Binder mutations against a SEC-C motif domain protein

The target is a SEC-C motif domain protein from Gammaproteobacteria.

Target sequence: MSSSTELCPCGSKKLFSQCCQPLLNREKTAETPEQLMRSRFTAFSRADAWGYVLKTWHPDNRPAVSEAELAEESRLAKWEKLEIRETKVHGEQGEVTFCAWYRDQTGLHPHIERSQFVRYDGEWVYTTGEFLPYTRAVKTKPNDPCPCGSGKKYKRCCG

Starting minibinder sequence: MKNKYVYDSAQRLLVRAIFSGIESVKKLLIDFFKNFSPEDDEKYFEKKAKELVEKLKKLAEKNPAGEQVYKELKEAYEKYFKQ

Modelled complex:
């Protein structure tokens, strides 16, 4: 049980208990694609609520893994920060562009994605996303590892 | 260590595939095999590429779109490494 003073990992600056926790506990459903994105990130960041992660994936895109398998594979990294950049909603479809940061033994890495959401049986679900280059206004030298995490030098990837 | 660079890159691709699904990382996975810039021996790169393909097979099972991505990934791996 989280402290009542814990801020939500999703970056909303609200308390976890008044932000993503009711969604992860399935007491409420996400009202917008942004709420769904924030709640899914929070589950990954807390390494918890894997059933919620799987349930909120559109069935056509959902990996065929158990909660235990998802939990085990998720140990490869710690998801630390989410920054929502843009949201669009049009009818039964939604789009969220975000930067999420994860840490492994080599440091902190950005994950920038434009994610697609649809209503499925009246609830928002995640389908797929498109990865975007890191465009933060920070000088990355051409031969440095690319901050996008592709494994390429910056000049041969996002530069 | 140069072999560590290849290992770290493959691991990060797997992290992102777990987070976003295999369909979402398709382009990066294919590019990983096509754009190796090894400073180390070919056996090490081949071993890591094979391990990545095997882990991704599990993520793609019983999902028709995921199975298609896995098929394309395996073809790219085989074309590069002739396995």
């Amino acid at each position: 049980m989280s402290s009542s003073t814990e801020l939500c990992p999703c970056g909303s600056k609200k308390l976890f208990s008044q932000c993503c926790q009711p969604l992860l506990n399935r007491e409420k459903t996400a009202e917008t694609p942004e709420q769904l994105m924030r709640s899914r990130f929070t589950a990954f960041s807390r390494a918890d609520a894997w059933g919620y992660v799987l349930k909120t994936w559109h069935p056509d895109n959902r990996p065929a893994v158990s909660e235990a398998e998802l939990a085990e594979e998720s140990r490869l990294a710690k998801w630390e920060k989410l920054e929502i950049r843009e949201t669009k909603v049009h009818g039964e479809q939604g789009e969220v562009t975000f930067c999420a940061w994860y840490r492994d033994q080599t440091g902190l890495h950005p994950h920038i994605e434009r994610s697609q959401f649809v209503r499925y049986d009246g609830e928002w679900v995640y389908t797929t996303g498109e990865f975007l280059p890191y465009t933060r206004a920070v000088k990355t030298k051409p031969n440095d590892p690319c901050p996008c995490g592709s494994g390429k030098k910056y000049k041969r990837c996002c530069g | 260590m140069k072999n560590k660079y290849v290992y770290d890159s493959a691991q990060r691709l797997l992290v992102r595939a777990i987070f976003s699904g295999i369909e979402s990382v398709k382009k990066l996975l294919i590019d990983f095999f096509k754009n190796f810039s090894p400073e180390d021996d070919e056996k090490y790169f081949e071993k890591k590429a094979k391990e990545l393909v095997e882990k991704l097979k599990k993520l793609a099972e019983k999902n028709p779109a995921g199975e298609q991505v896995y098929k394309e990934l395996k073809e790219a791996y085989e074309k590069y490494f002739k396995q």

Every structure and binding outcome here is predicted by computation, and none is measured.

1. What does Val15Ile do in the binder's first helix? Prediction: the mutant outperforms the start in silico and becomes the working design. Like valine, isoleucine sits against target Leu76, Ala77, Trp79 and Tyr102, and its extra carbon may fill this hydrophobic patch more fully. Nearby, binder Arg12 gains a salt bridge to target Asp104.

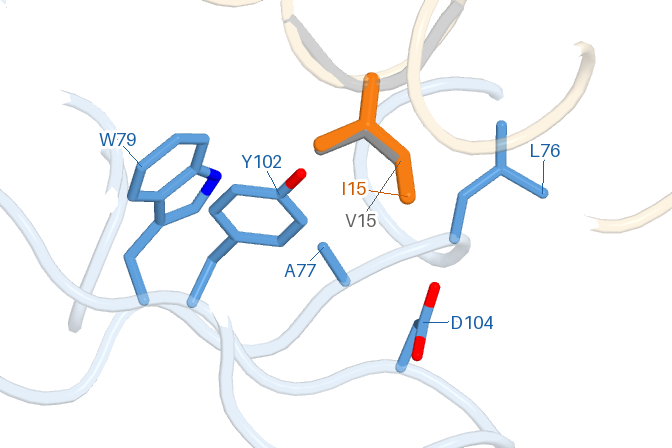
Val15Ile, with the old side chain gray, the new one orange, and target Leu76, Ala77, Trp79, Tyr102 and Asp104 blue. The close-ups each come from a single predicted structure, whose polar contacts are dashed; only those that persist from model to model count as bonds in the text.

2. How does Ile18Asn + Ser20Leu + Gly21Met + Leu28Tyr fare? Prediction: it ranks lower and is set aside. In the binder's first helix, Asn18 only grazes target Glu73, and Leu20 loses serine's hydrogen bonds to target His111, Glu113 and Tyr126. Binder Met21, in the following loop, reaches target Trp57, Pro63 and Leu70, while the second helix's Tyr28 loses hold of target Phe131. The pose shifts, and no single mutation can be blamed.

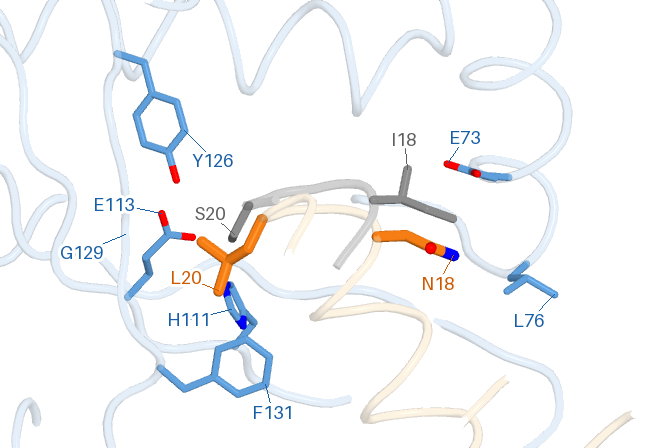
Ser20Leu and Ile18Asn, with target Glu73, Leu76, His111, Glu113, Tyr126 and Phe131.

3. What follows from Arg12Val, also in the first helix? Prediction: the mutant ranks higher and is carried forward. Valine gives up the salt bridge to target Asp104 and the hydrogen bond to Thr106, but still touches target His109 and makes a backbone hydrogen bond to Tyr102. The binder resettles, bringing its Ile22 against target Phe131 and its Glu23 against target Pro63. This new seating may outweigh the lost polar contacts.

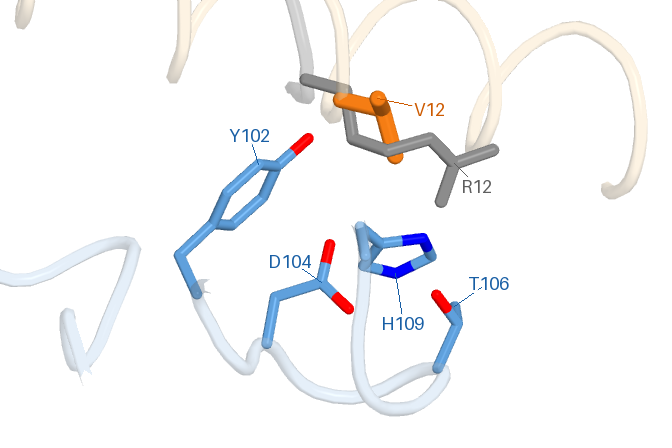
Arg12Val beside target Tyr102, Asp104, Thr106 and His109.

4. Does Tyr80Arg, in the fourth helix, change anything? Prediction: it ranks about level, so the working design keeps Tyr80. Neither side chain has a lasting contact with the target. The pose does move, but gains and losses elsewhere appear to cancel.

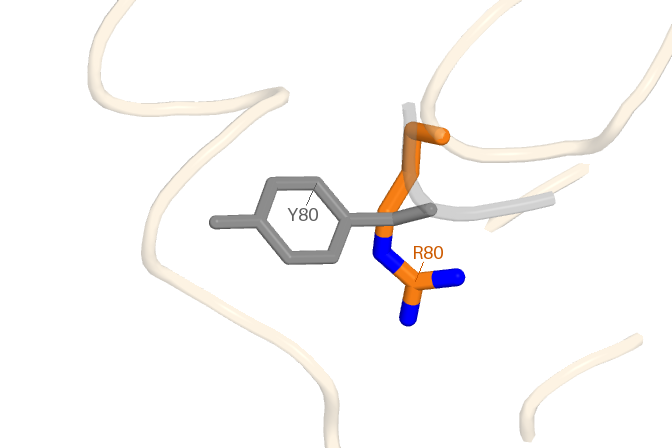
Tyr80Arg, with the old binder laid onto the new pose and no target residue near enough to draw.

5. Where does Ile15Val + Ser20Ala + Lys43Glu + Glu54Lys land? Prediction: it underperforms the working design in silico and is dropped. Binder Val15 no longer reaches target Leu76 or Asp104, and binder Ala20 lacks the hydroxyl that bonds to target His111 and Glu113. As the pose shifts, binder Arg16 also loses its hydrogen bond to target His111. The charge swaps in the third helix make no stable target contact. Undoing the first mutant's gain is a plausible cause, though not isolated here.

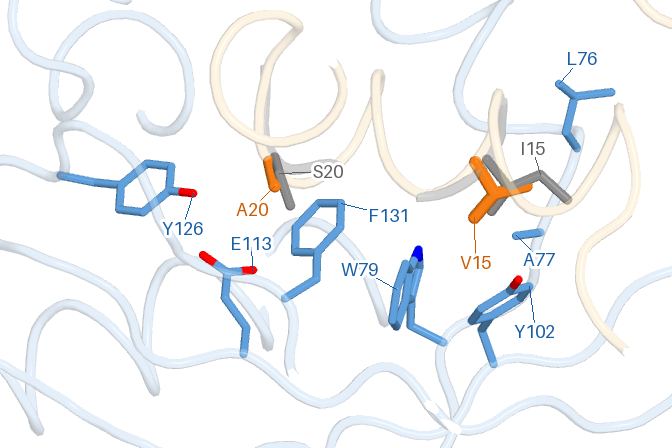
Ile15Val and Ser20Ala, with target Leu76, Ala77, Trp79, Tyr102, Glu113, Tyr126 and Phe131.

6. What if Arg16Thr shortens a side chain on the first helix? Prediction: the mutant ranks far lower, and binder Arg16 stays. Arginine lies against target Tyr102, His111 and Phe131 and hydrogen-bonds to the histidine. Threonine still touches the last two but loses the tyrosine and the hydrogen bond, and the pose changes. It is probably too short to span these rings.

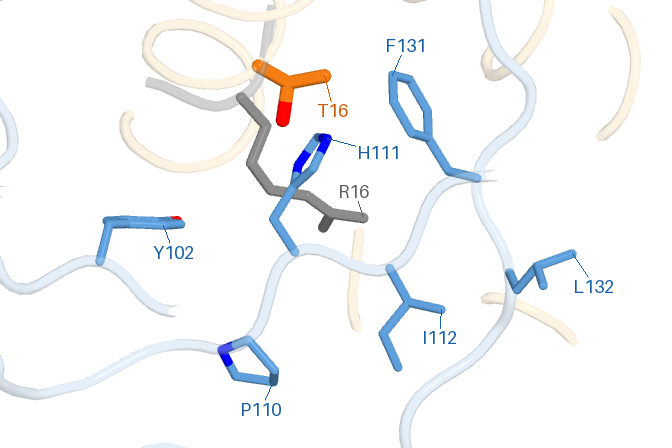
Arg16Thr among target Tyr102, Pro110, His111, Ile112, Phe131 and Leu132.

7. What comes of Val12Arg + Ile22Gln + Glu23Asp + Glu78Lys? Prediction: this mutant outperforms the working design in silico and replaces it. The binder's restored Arg12 rests against target Tyr102 and His109 and hydrogen-bonds to Thr106. Its loop residue Gln22 keeps contact with target Phe131 and adds a hydrogen bond to the backbone of target Gly129. Its Asp23, in the second helix, stays against target Pro63 and bonds to the backbone of target Ala64. Binder Lys78, in the fourth helix, has no steady partner on the target. The added hydrogen bonds may help, but the credit belongs to the set.

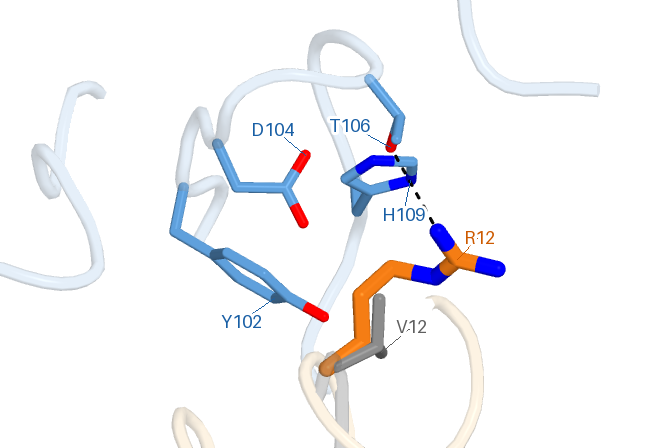
Val12Arg with target Tyr102, Asp104, Thr106 and His109.

8. How does the binder respond to Arg16Met + Ala17Tyr + Ser20Leu + Gly21Asp? Prediction: it underperforms by a wide margin in silico, and none of these is kept. No reliable pose emerges, so the new contacts cannot be read. The mutations remove side chains that hydrogen-bond to target His111 and Glu113, and add bulk and charge where the first helix runs into the loop. Either could contribute.

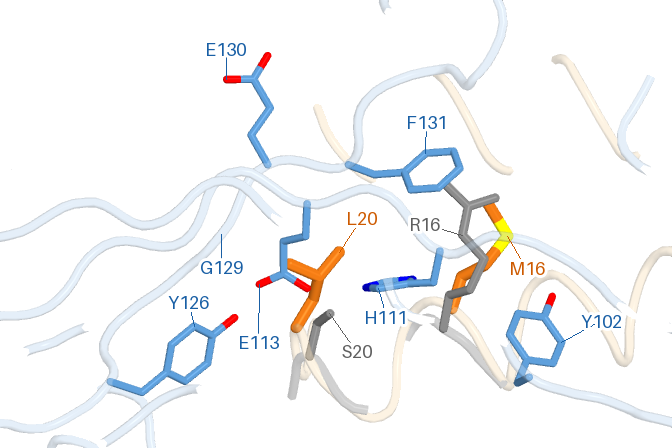
Ser20Leu and Arg16Met, with target Tyr102, His111, Glu113, Tyr126 and Phe131.

9. What happens when Arg12Phe introduces an aromatic ring? Prediction: the mutant ranks lower, and arginine remains. Phenylalanine touches target His109 but loses Tyr102 and the hydrogen bond to Thr106, while binder Asp8 and Gln11 lose their bonds to target Gln105. Since valine does well here in an earlier background, loss of charge alone is an unlikely explanation. A rigid, bulky ring may simply fit poorly.

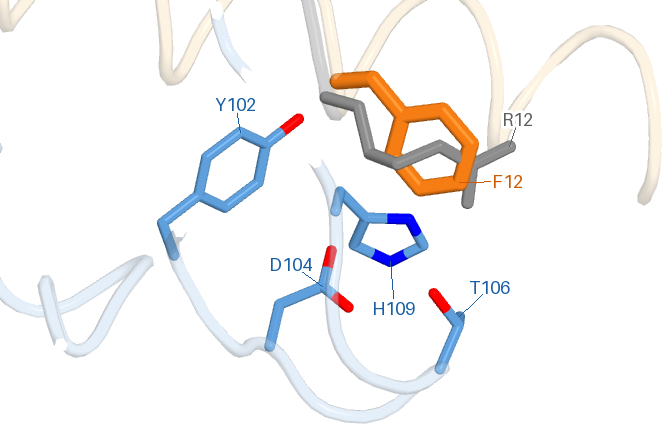
Arg12Phe next to target Tyr102, Asp104, Thr106 and His109.

10. Does the extra length of Asp8Glu matter in the first helix? Prediction: the ranking is about the same, and binder Asp8 is retained. Glutamate keeps the contact with target Thr106 but drops the hydrogen bond to target Gln105, suggesting that this bond adds little alone.

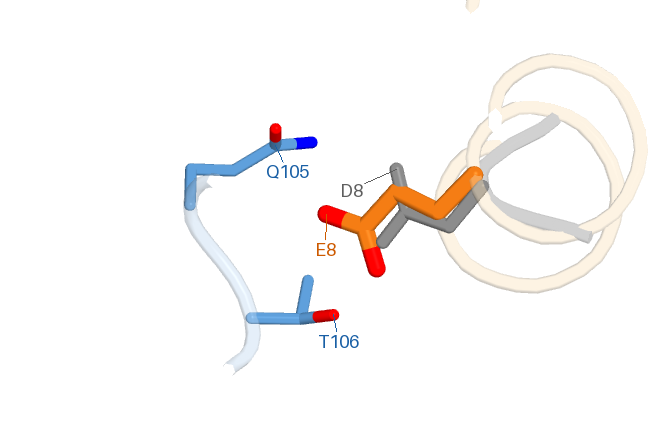
Asp8Glu beside target Gln105 and Thr106.

11. How does Arg16Tyr compare? Prediction: it ranks far below the working design and is discarded. Tyrosine touches target His111 and Phe131 and bonds to the backbone of target Gly129. Like threonine, however, it loses target Tyr102 and the hydrogen bond to His111. Binder Arg12 also lets go of target Tyr102 and Thr106. Bulk apparently cannot replace arginine's flexible reach and hydrogen-bonding tip.

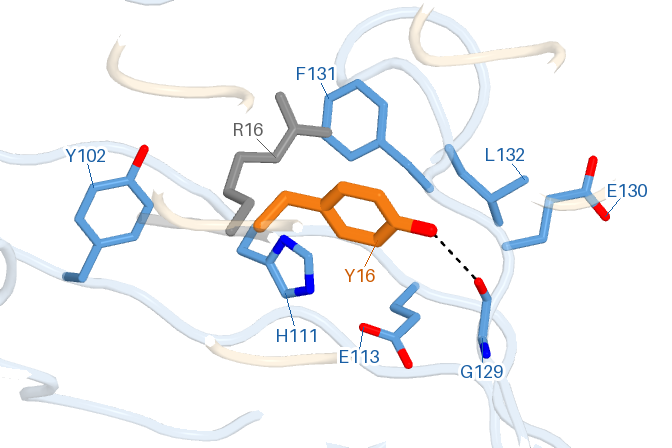
Arg16Tyr with target Tyr102, His111, Glu113, Gly129 and Phe131.

12. What does moving a side-chain branch with Ile18Leu do? Prediction: the two designs rank about equally, so binder Ile18 stays. Both isomers lie against target Glu73, which suggests that this contact tolerates either shape. Binder Asp23 loses its bond to target Ala64 without evident cost.

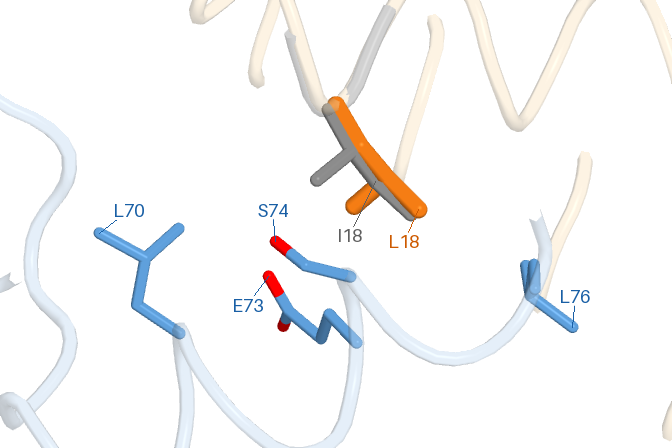
Ile18Leu alongside target Leu70, Glu73, Ser74 and Leu76.

13. What if Asp23Leu trades a charge for a hydrophobic group? Prediction: the mutant roughly ties with the working design and is not adopted. Leucine keeps the contact with target Pro63, but its side chain cannot hydrogen-bond to the backbone of target Ala64. That bond again looks dispensable.

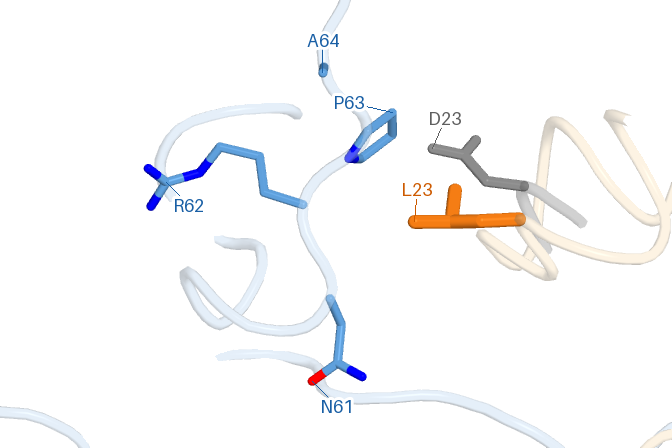
Asp23Leu near target Asn61, Arg62, Pro63 and Ala64.

14. What does Ser20Ala do alone? Prediction: the ranking hardly moves, and serine is kept. Alanine loses the hydrogen bonds to target His111 and Glu113, yet retains the backbone bond to target Tyr126 and the contact with Phe131. A small residue may be enough here, which makes this mutation a less likely cause of the fifth mutant's decline.

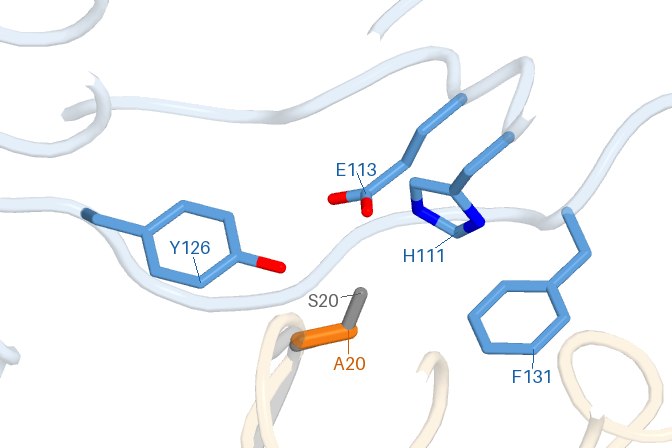
Ser20Ala with target His111, Glu113, Tyr126 and Phe131.

15. Where does Gln68Tyr, in the fourth helix, rank? Prediction: about even with the working design, which stays as it is. Both side chains lie along target Phe131, Leu132 and Pro133. The ring finds no new partner, which may be why it adds nothing.

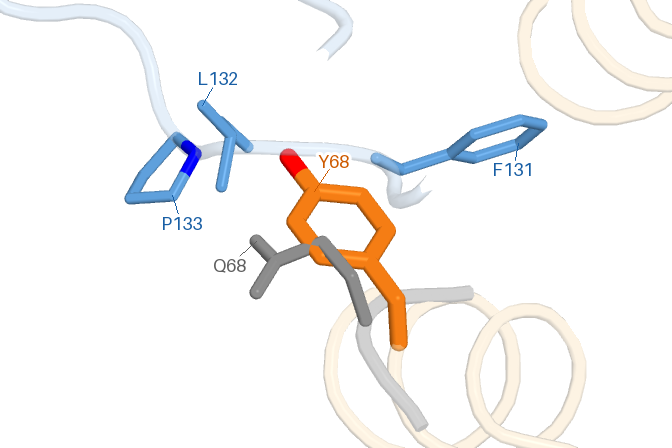
Gln68Tyr beside target Phe131, Leu132 and Pro133.

16. What is the effect of shortening the loop's amide with Gln22Asn? Prediction: the mutant performs comparably in silico, and binder Gln22 remains. Asparagine falls out of steady contact with target Gly129 and Phe131, and binder Ser20 loses its bond to target His111. The contacts do not explain why these losses cost so little.

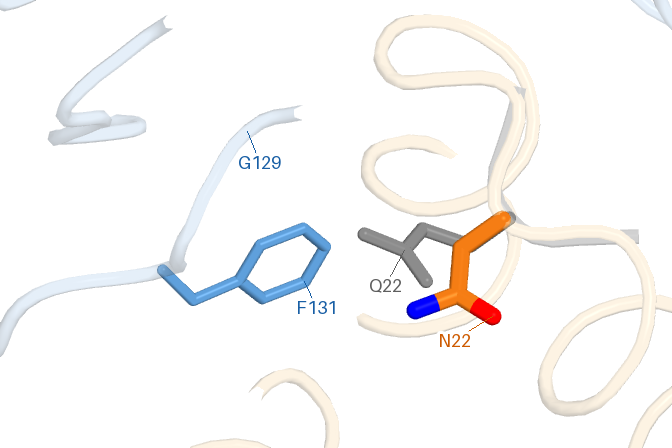
Gln22Asn with target Gly129 and Phe131.

17. How does Asp23Ser fare? Prediction: its rank is essentially unchanged, and it is not carried forward. Serine only brushes target Pro63 and makes no bond to target Ala64. Together with the leucine result, this suggests a permissive position.

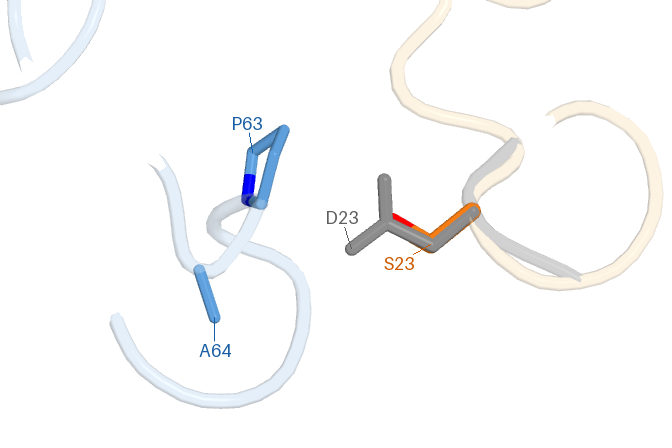
Asp23Ser next to target Pro63 and Ala64.

The best design overall is the seventh mutant, which ranks far higher than the start and has a confidently predicted interface. It differs from the start by Val15Ile + Ile22Gln + Glu23Asp + Glu78Lys.

Final sequence: MKNKYVYDSAQRLLIRAIFSGQDSVKKLLIDFFKNFSPEDDEKYFEKKAKELVEKLKKLAEKNPAGEQVYKELKEAYKKYFKQ

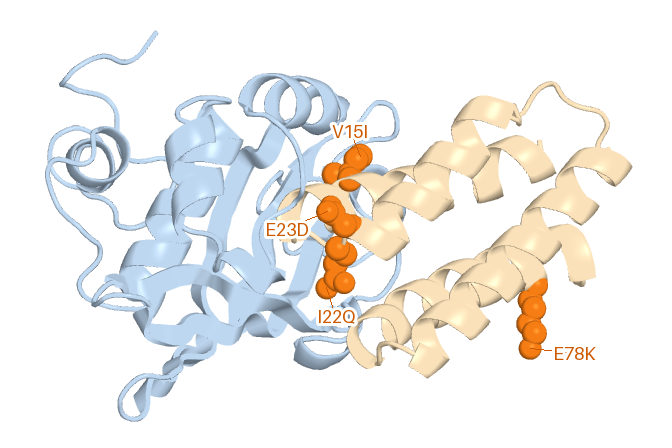
The whole final complex, with the target pale blue, the binder pale orange and side chains that differ from the start as orange spheres.

What does this target want from a binder? The predictions favor an interface carried by the binder's first helix. The clearest preference is for Arg16, spanning target Tyr102, His111 and Phe131 and hydrogen-bonding to the histidine. At binder position 15 they favor isoleucine over valine, against target Leu76, Ala77, Trp79 and Tyr102. Binder Phe19 sits among target Met37, Phe41, Phe44, Trp79, Phe98 and His111 and looks like a hydrophobic anchor, although no mutant tests it.

Elsewhere on the binder, position 12 accepts arginine or valine, position 18 isoleucine or leucine, and position 20 a small serine or alanine. The single mutations tried at positions 8, 22, 23, 68 and 80 make little difference, even when a hydrogen bond disappears. The predictions disfavor threonine or tyrosine at 16 and phenylalanine at 12. They also argue against larger side chains at 20 and 21, though that evidence comes only from combined mutations.